# Mutating a minibinder against a radical SAM protein from Eubacteriales

Target, possibly one domain of the protein: MTDQWGRTIDYLRVSVTDRCNLRCRYCMPRGVELCSHSDTLRYEELLRVCAAAVALGVTRFKITGGEPLVRRDCAAFLARLKALPGVEQVTLTTNALLLSQCLDELAGAGVDGINISLDTLDPERYRRITGFDGGAVEQVLTALDDCVRRGIRTKINAVLLPETRDEPPRLAAGWG

Starting minibinder: NELEEEYESRIELQEEFGNKLAEKLEDKKLQRILYKLIKKMVKLDKKELRERLKLYKSGTLPPPNSPVKIELEIN

This is the structural model for those sequences.
Amino acid sequence: MTDQWGRTIDYLRVSVTDRCNLRCRYCMPRGVELCSHSDTLRYEELLRVCAAAVALGVTRFKITGGEPLVRRDCAAFLARLKALPGVEQVTLTTNALLLSQCLDELAGAGVDGINISLDTLDPERYRRITGFDGGAVEQVLTALDDCVRRGIRTKINAVLLPETRDEPPRLAAGWG
Amino acid sequence: NELEEEYESRIELQEEFGNKLAEKLEDKKLQRILYKLIKKMVKLDKKELRERLKLYKSGTLPPPNSPVKIELEIN
Repeated sequence: MTDQWGRTIDYLRVSVTDRCNLRCRYCMPRGVELCSHSDTLRYEELLRVCAAAVALGVTRFKITGGEPLVRRDCAAFLARLKALPGVEQVTLTTNALLLSQCLDELAGAGVDGINISLDTLDPERYRRITGFDGGAVEQVLTALDDCVRRGIRTKINAVLLPETRDEPPRLAAGWG
Repeated sequence: NELEEEYESRIELQEEFGNKLAEKLEDKKLQRILYKLIKKMVKLDKKELRERLKLYKSGTLPPPNSPVKIELEIN
């Protein structure tokens, strides 16, 4: 399936929860409806949807949510997804606040990459953006180092906001 | 314009794929949930497109970069 710009459906983004341990300002303007803190689909149902997507030619899966690591057994789900016949790549997008303590399980699950969301290195700007303690910046950077030391493909995602326009471009560097 | 057509084509491709995905599921409960999510995704993406075009025409934001990979969110 290809549009007039040559784009095809080659990956599926799967949100495993609408819950999150941050209260980010910019997440609300996207219009994601957060009706409740319920997990809309059970992991078994998500796996059936992913298997159907594989049958349609999808081989890559990006796992998200609000914050996927707040949902219990997320690493086990990733392992089951990676084990599905036809799945070639499974990546996780996370704010990384829980990442270091989940990292052994994620590595054991065979996760092919981790995308870490971090919009600023400044603790005060972090607090303003996320509503969370700015000391968490150092915690996120520690988790990033842990991923790199384990050889896990790691990238940083940042959103440019008026508050971060003048920040050094160190956040734009990819960790590959 | 060309930018608007590019975004509309992306939304249409995602909707078409989502509908085919739902049709492939045999579980009627799961189909119903997926169709509902696809409709919501399309509505939100069209709203976001209109807001971005408004900001772009006012000079507030640069145009979005292209190409973009097509994503379907299941929530």

All structures and binding effects below come from computer prediction, not laboratory measurement.

## Phenylalanine in place of Leu25

The binder's Leu25 sits in a loop after the first helix, against target Val49. With phenylalanine there, the mutant is a poorer predicted binder. The ring reaches target Arg48 and Ala52 as well, but the binder shifts and its Asp27 loses a salt bridge to Arg48. The extra bulk probably crowds this spot.

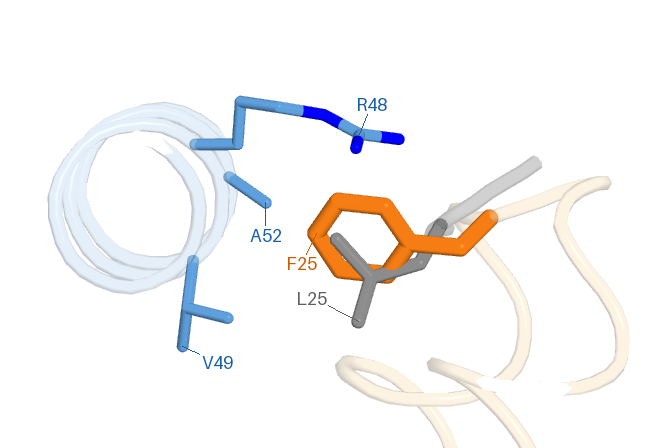
Phenylalanine (orange) in place of Leu25 (gray), with target Arg48, Val49 and Ala52 (blue). Dashes in these pictures mark polar contacts in a single prediction; a bond that most other predictions lack is treated as absent in the text.

## Isoleucine in place of Lys24, glutamate in place of Leu72

Lys24, in the binder's first helix, touches target Ala55 and Leu56. Its Leu72 lies against target Leu12 and makes a backbone hydrogen bond with Arg13. Predicted binding is about unchanged, and the parent stays. Ile24 contacts target Ala52 and Leu56, while Glu72 moves to pair with target Ile156. The relocated strand may make up for the contacts it leaves behind.

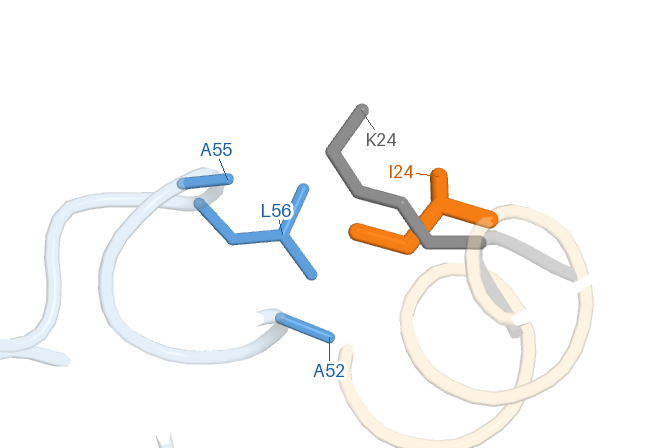
Isoleucine in place of Lys24, with target Ala52, Ala55 and Leu56.

## Proline in place of Phe17, leucine in place of Lys20

From the binder's first helix, Phe17 nestles among target Met1, Ile9, Ala53, Leu56 and Val58, and Lys20 touches Met1. The mutations are predicted to impair binding severely, and no reliable complex emerges. Proline disrupts helices and cannot replace a large ring, making it the likelier cause, though the pair is not separated.

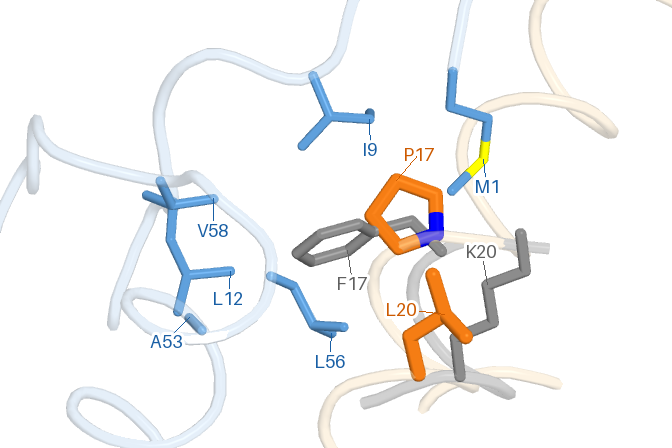
Proline and leucine in place of Phe17 and Lys20, overlaid on the parent's pose near target Met1, Ile9 and Leu56.

## Isoleucine in place of Leu72

This mutation alone changes the binder's strand residue that meets target Leu12 and Arg13. The mutant performs comparably in silico and is not kept. The strand again moves to target Ile156, with Ile72 against Leu171 and Ala172. Since such different side chains accompany the same move, the strand's placement may be only loosely determined.

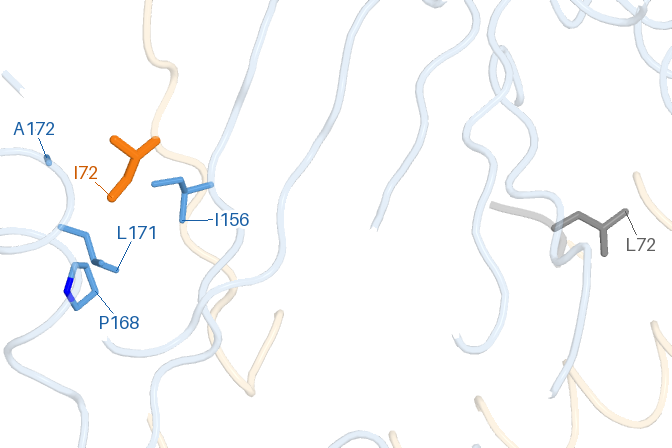
Isoleucine in place of Leu72, with the parent overlaid on the mutant's pose near target Ile156, Leu171 and Ala172.

## Phenylalanine in place of Lys20, asparagine in place of Lys69

The binder's Lys20 touches target Met1, while its loop residue Lys69 rests on target Tyr11, near the like-charged Arg60. This mutant is predicted to bind more weakly. It docks differently, with Phe20 on target Leu56 and Asn69 lacking a consistent partner. Removing the apparent charge repulsion is not enough here, and either mutation could be responsible.

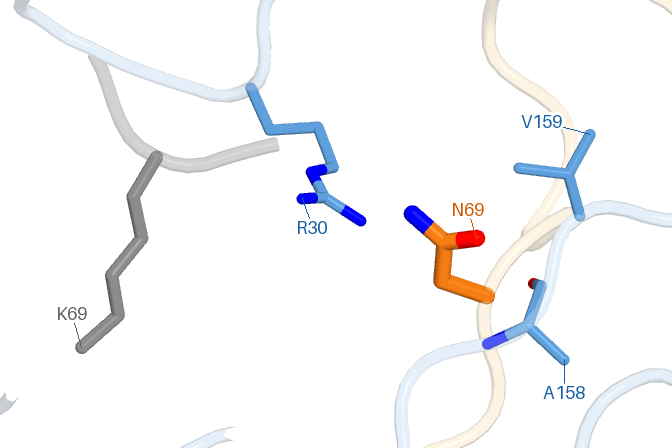
Asparagine in place of Lys69, with the parent overlaid on the mutant's pose near target Arg30, Ala158 and Val159.

## Leucine in place of Phe17

Leucine keeps the binder's position 17 hydrophobic and helix-friendly where it faces target Met1, Ile9, Ala53, Leu56 and Val58. The mutation is predicted to weaken binding drastically, leaving the placement uncertain. Hydrophobicity alone seems insufficient: the pocket probably needs the ring's size and flat shape.

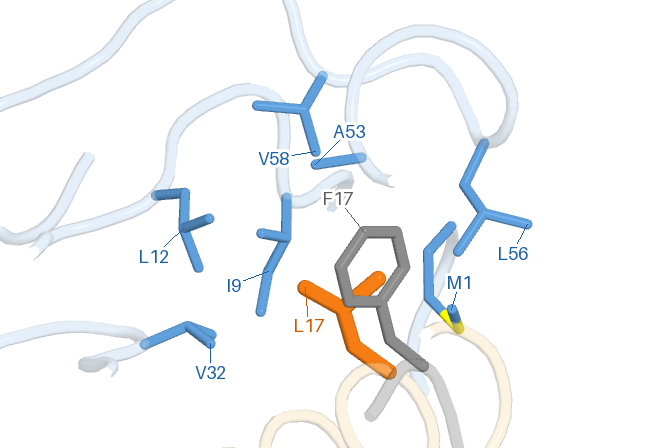
Leucine in place of Phe17, with target Met1, Ile9, Ala53, Leu56 and Val58.

## Glutamate in place of Lys20, methionine in place of Glu73

In the parent, Lys20 contacts target Met1 and the strand residue Glu73 contacts target Ser15. Changing both makes little difference to predicted binding, so the parent remains. Glu20 still touches Met1, and Met73 meets target Tyr11 in a shifted pose. Neither original charge appears essential, unless the effects cancel.

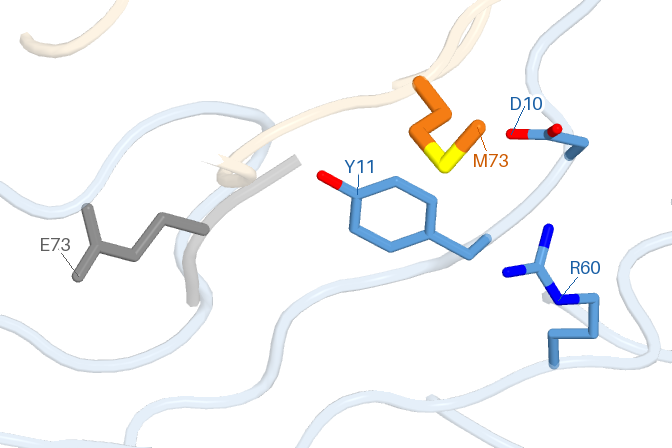
Methionine in place of Glu73, with the parent overlaid on the mutant's pose near target Asp10, Tyr11 and Arg60.

## Tyrosine in place of Glu71

Glu71, on the binder's strand, hydrogen-bonds to target Tyr11, forms a salt bridge with Arg13 and lies against both. The tyrosine mutant outperforms in silico and becomes the parent. Tyr71 keeps both neighbors and hydrogen-bonds to Arg13, while binder Ile70 gains a backbone bond to target Asp10. A broad ring against tyrosine and arginine side chains plausibly offers more than an exposed salt bridge.

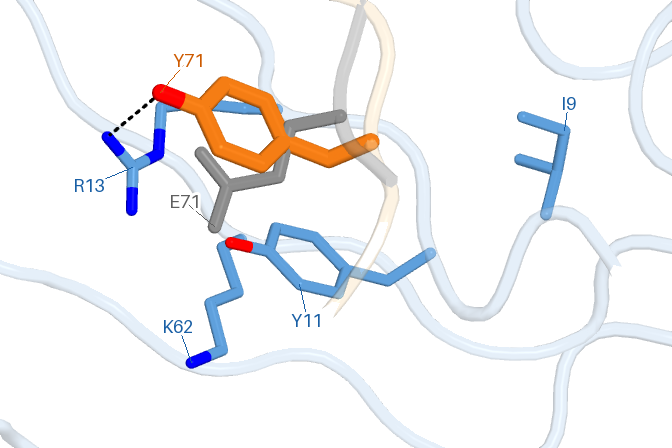
Tyrosine in place of Glu71, with target Ile9, Tyr11, Arg13 and Lys62.

## Glutamate in place of Lys24, alanine in place of Ile74

The binder's Lys24 touches target Ala55 and Leu56. Its Ile74 packs against target Leu12 and Val49 and pairs through the backbone with Arg13 and Ser15. The result is a poorer predicted binder. Glu24 touches target Ala52 instead, and Ala74 moves to the backbone of target Thr154. Losing isoleucine's bulk may release the strand, although Glu24 could contribute.

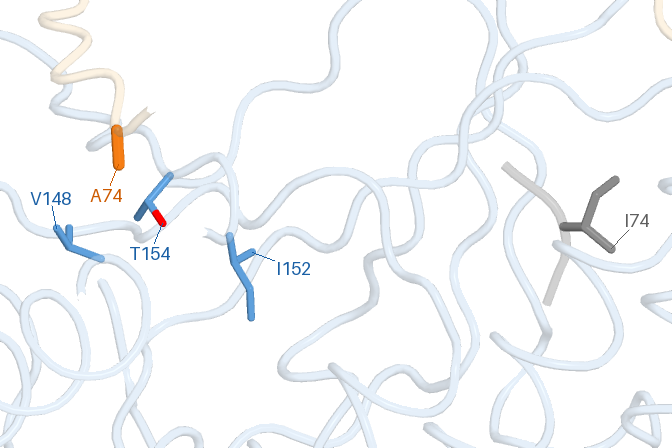
Alanine in place of Ile74, with the parent overlaid on the mutant's pose near target Val148, Ile152 and Thr154.

## Tryptophan in place of Leu13, valine in place of Leu61

Leu13, in the binder's first helix, fits against target Met1, Asp3, Arg7, Thr8 and Ile9. Its loop residue Leu61 has no regular target partner. The mutant underperforms by a wide margin in silico. Trp13 retains only Asp3 and Ile9, the pose shifts, and binder Glu6 and Ser9 lose their hydrogen bonds to target Arg7 and Asp3. Tryptophan looks too large, though Val61, still out of contact, could affect the fold.

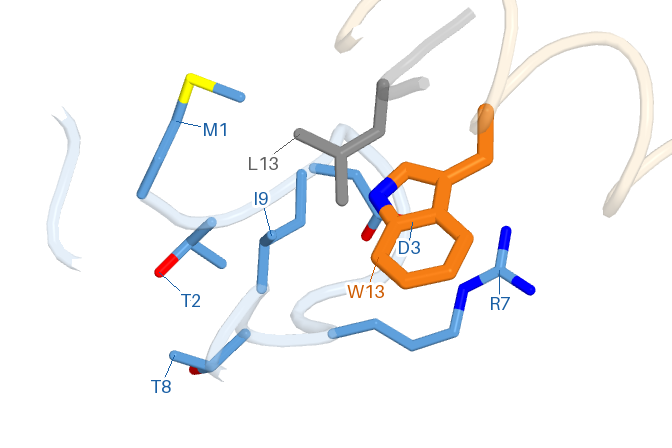
Tryptophan in place of Leu13, with target Met1, Asp3, Arg7, Thr8 and Ile9.

## Lysine in place of Leu30

On the binder's second helix, Leu30 contacts target Leu41, Glu45 and Val49. Lysine is predicted to impair binding sharply, and the model finds no dependable arrangement. Despite the nearby glutamate, burying a charge against leucine and valine is probably too costly.

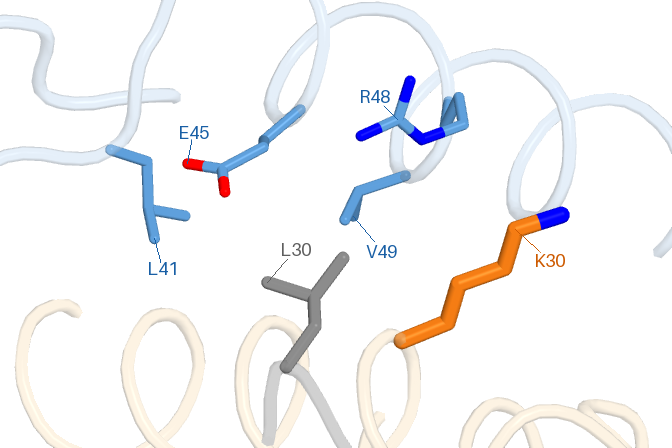
Lysine in place of Leu30, with target Leu41, Glu45, Arg48 and Val49.

## Aspartate in place of Phe17, histidine in place of Tyr71

The binder's Phe17 fills the hydrophobic pocket around target Ile9 and Leu56, and its Tyr71 lies on target Tyr11 and Arg13. This mutant is predicted to bind far more weakly, with no trustworthy pose. A small, charged residue in a pocket that rejects even leucine could explain that, so little can be concluded about His71.

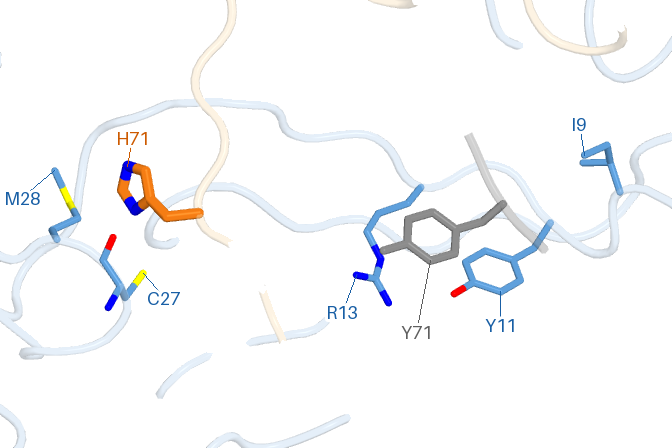
Histidine in place of Tyr71, overlaid on the parent's pose near target Ile9, Tyr11 and Arg13.

## Isoleucine in place of both Leu34 and Leu72

The binder's Leu34, in the second helix, makes no lasting target contact, while its Leu72 meets target Leu12 and Arg13. Together the mutations are predicted to strengthen binding, and both carry forward. Ile34 reaches target Val49. Ile72 keeps its partners and adds target Ile9, so this time the strand stays put, perhaps steadied by Tyr71. Closer hydrophobic packing is the likely gain. Ile72 alone was neutral in an earlier parent, but that does not settle which mutation matters here.

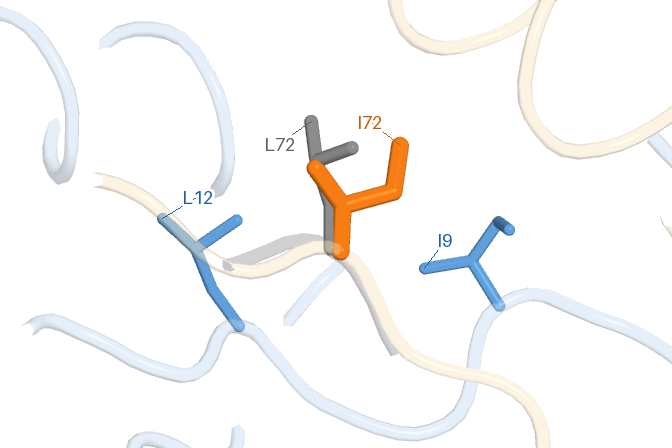
Isoleucine in place of Leu72, with target Ile9 and Leu12.

## Histidine in place of Ile33, glutamate in place of Lys69

Ile33, in the binder's second helix, only grazes target Leu41. Its Lys69 touches target Asp10 and sits near the positive Arg60. The mutant is a better predicted binder and takes over as parent. His33 rests on Leu41, while Glu69 forms salt bridges with target Arg60 and Lys62 and contacts Tyr11. Turning repulsion into attraction plausibly outweighs having the negative Asp10 nearby, though His33 may share the credit.

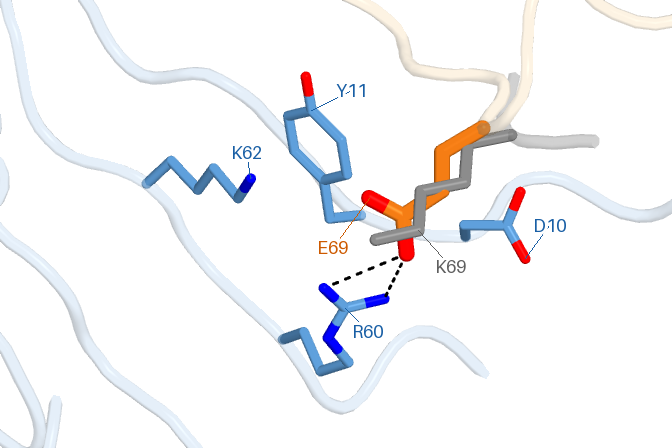
Glutamate in place of Lys69, with target Asp10, Tyr11, Arg60 and Lys62.

## Proline in place of Val68, alanine in place of Ile74

The binder's loop residue Val68 brushes target Asp10, and its Ile74 now sits among target Leu12, Val14 and Val49. The pair is predicted to weaken binding. In the shifted pose, Pro68 lightly touches target Ser15, Ala74 skims Thr8, Ile9 and Asp10, and binder Glu69 loses its bridge to target Arg60. The strand seems to have lost its anchor, though proline may also reshape the loop.

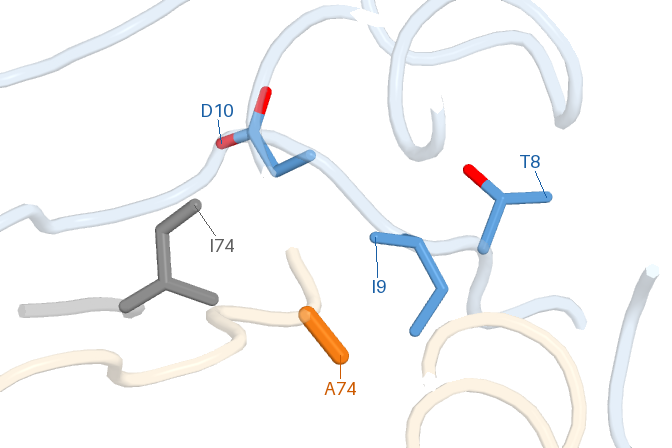
Alanine in place of Ile74, with the parent overlaid on the mutant's pose near target Thr8, Ile9 and Asp10.

## Proline in place of Val68, phenylalanine in place of Ile70

Val68 has only slight contact with target Asp10, while Ile70, on the binder's strand, touches target Arg7 and hydrogen-bonds to Asp10 through its backbone. This mutant underperforms in silico. Pro68 finds no stable partner, and Phe70 keeps the backbone bonds but lies against target Thr8 and Ile9. Binder Leu13 loses Ile9, and binder Glu6 and Ser9 lose hydrogen bonds. The ring may crowd the first helix, but proline's share is unresolved.

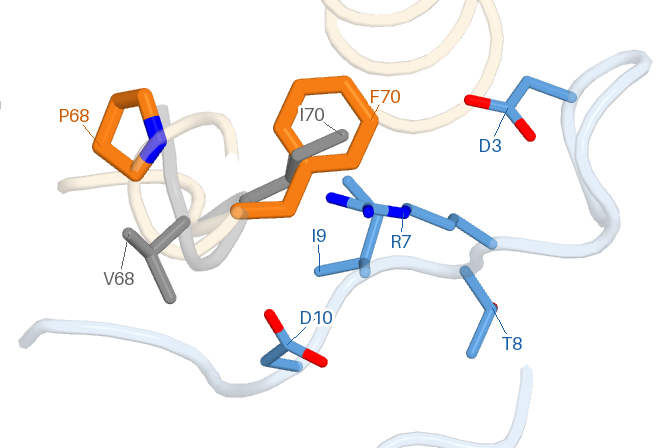
Proline and phenylalanine in place of Val68 and Ile70, with target Arg7, Thr8, Ile9 and Asp10.

## Alanine in place of Ile74

Here the only change is to shorten the binder side chain held by target Leu12, Val14 and Val49. The mutant is a much poorer predicted binder. Ala74 has no persistent contact, the pose shifts, and binder Glu69 leaves target Asp10 and Tyr11. This supports Ile74 as the strand's hydrophobic anchor. The contacts do not explain why the loss is milder alongside Pro68.

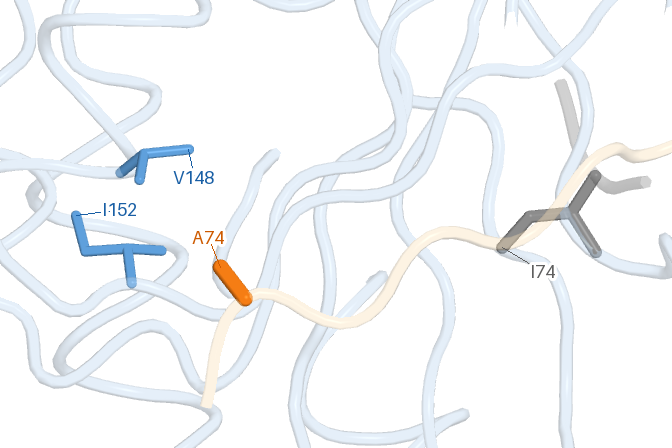
Alanine in place of Ile74, with the parent overlaid on the mutant's pose near target Val148 and Ile152.

## What the target wants from a binder

The best design carries His33, Ile34, Glu69, Tyr71 and Ile72. It is a far better predicted binder than the starting sequence, with a confidently modelled interface.

Its sequence: NELEEEYESRIELQEEFGNKLAEKLEDKKLQRHIYKLIKKMVKLDKKELRERLKLYKSGTLPPPNSPVEIYIEIN

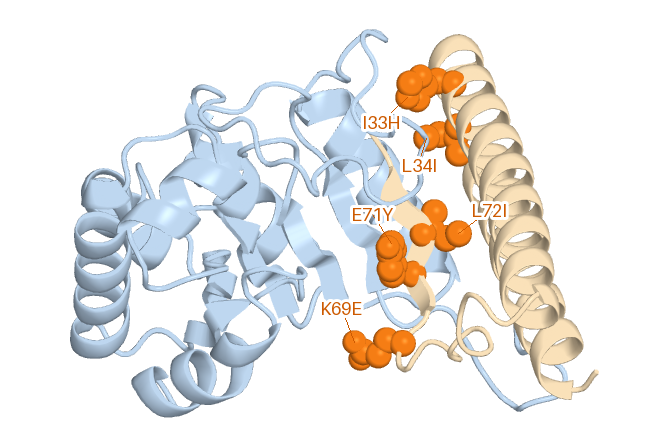
The final complex, with the target pale blue, the binder pale orange and side chains that differ from the start as orange spheres.

On the binder's helices, the predictions favor well-fitted hydrophobic residues: Phe17 in the pocket between target Met1, Ile9 and Leu56, Leu13 against the target's N-terminal segment, and Leu30 beside target Val49. Binder Leu21, Leu25 and Ile34 extend the packing around Val49.

They also favor a binder strand paired with the target backbone from Asp10 to Ser15. Ile72 and Ile74 supply hydrophobic packing around target Leu12, Tyr71 covers target Tyr11 and Arg13, and the adjoining Glu69 complements target Arg60 and Lys62. The evidence for His33, Ile34, Glu69 and Ile72 comes from paired mutations.

The predictions argue most clearly against shrinking Phe17 or Ile74, putting lysine at position 30 or enlarging Leu25. Paired mutants also caution against bulky rings at positions 13 and 70, and proline at 17 or 68.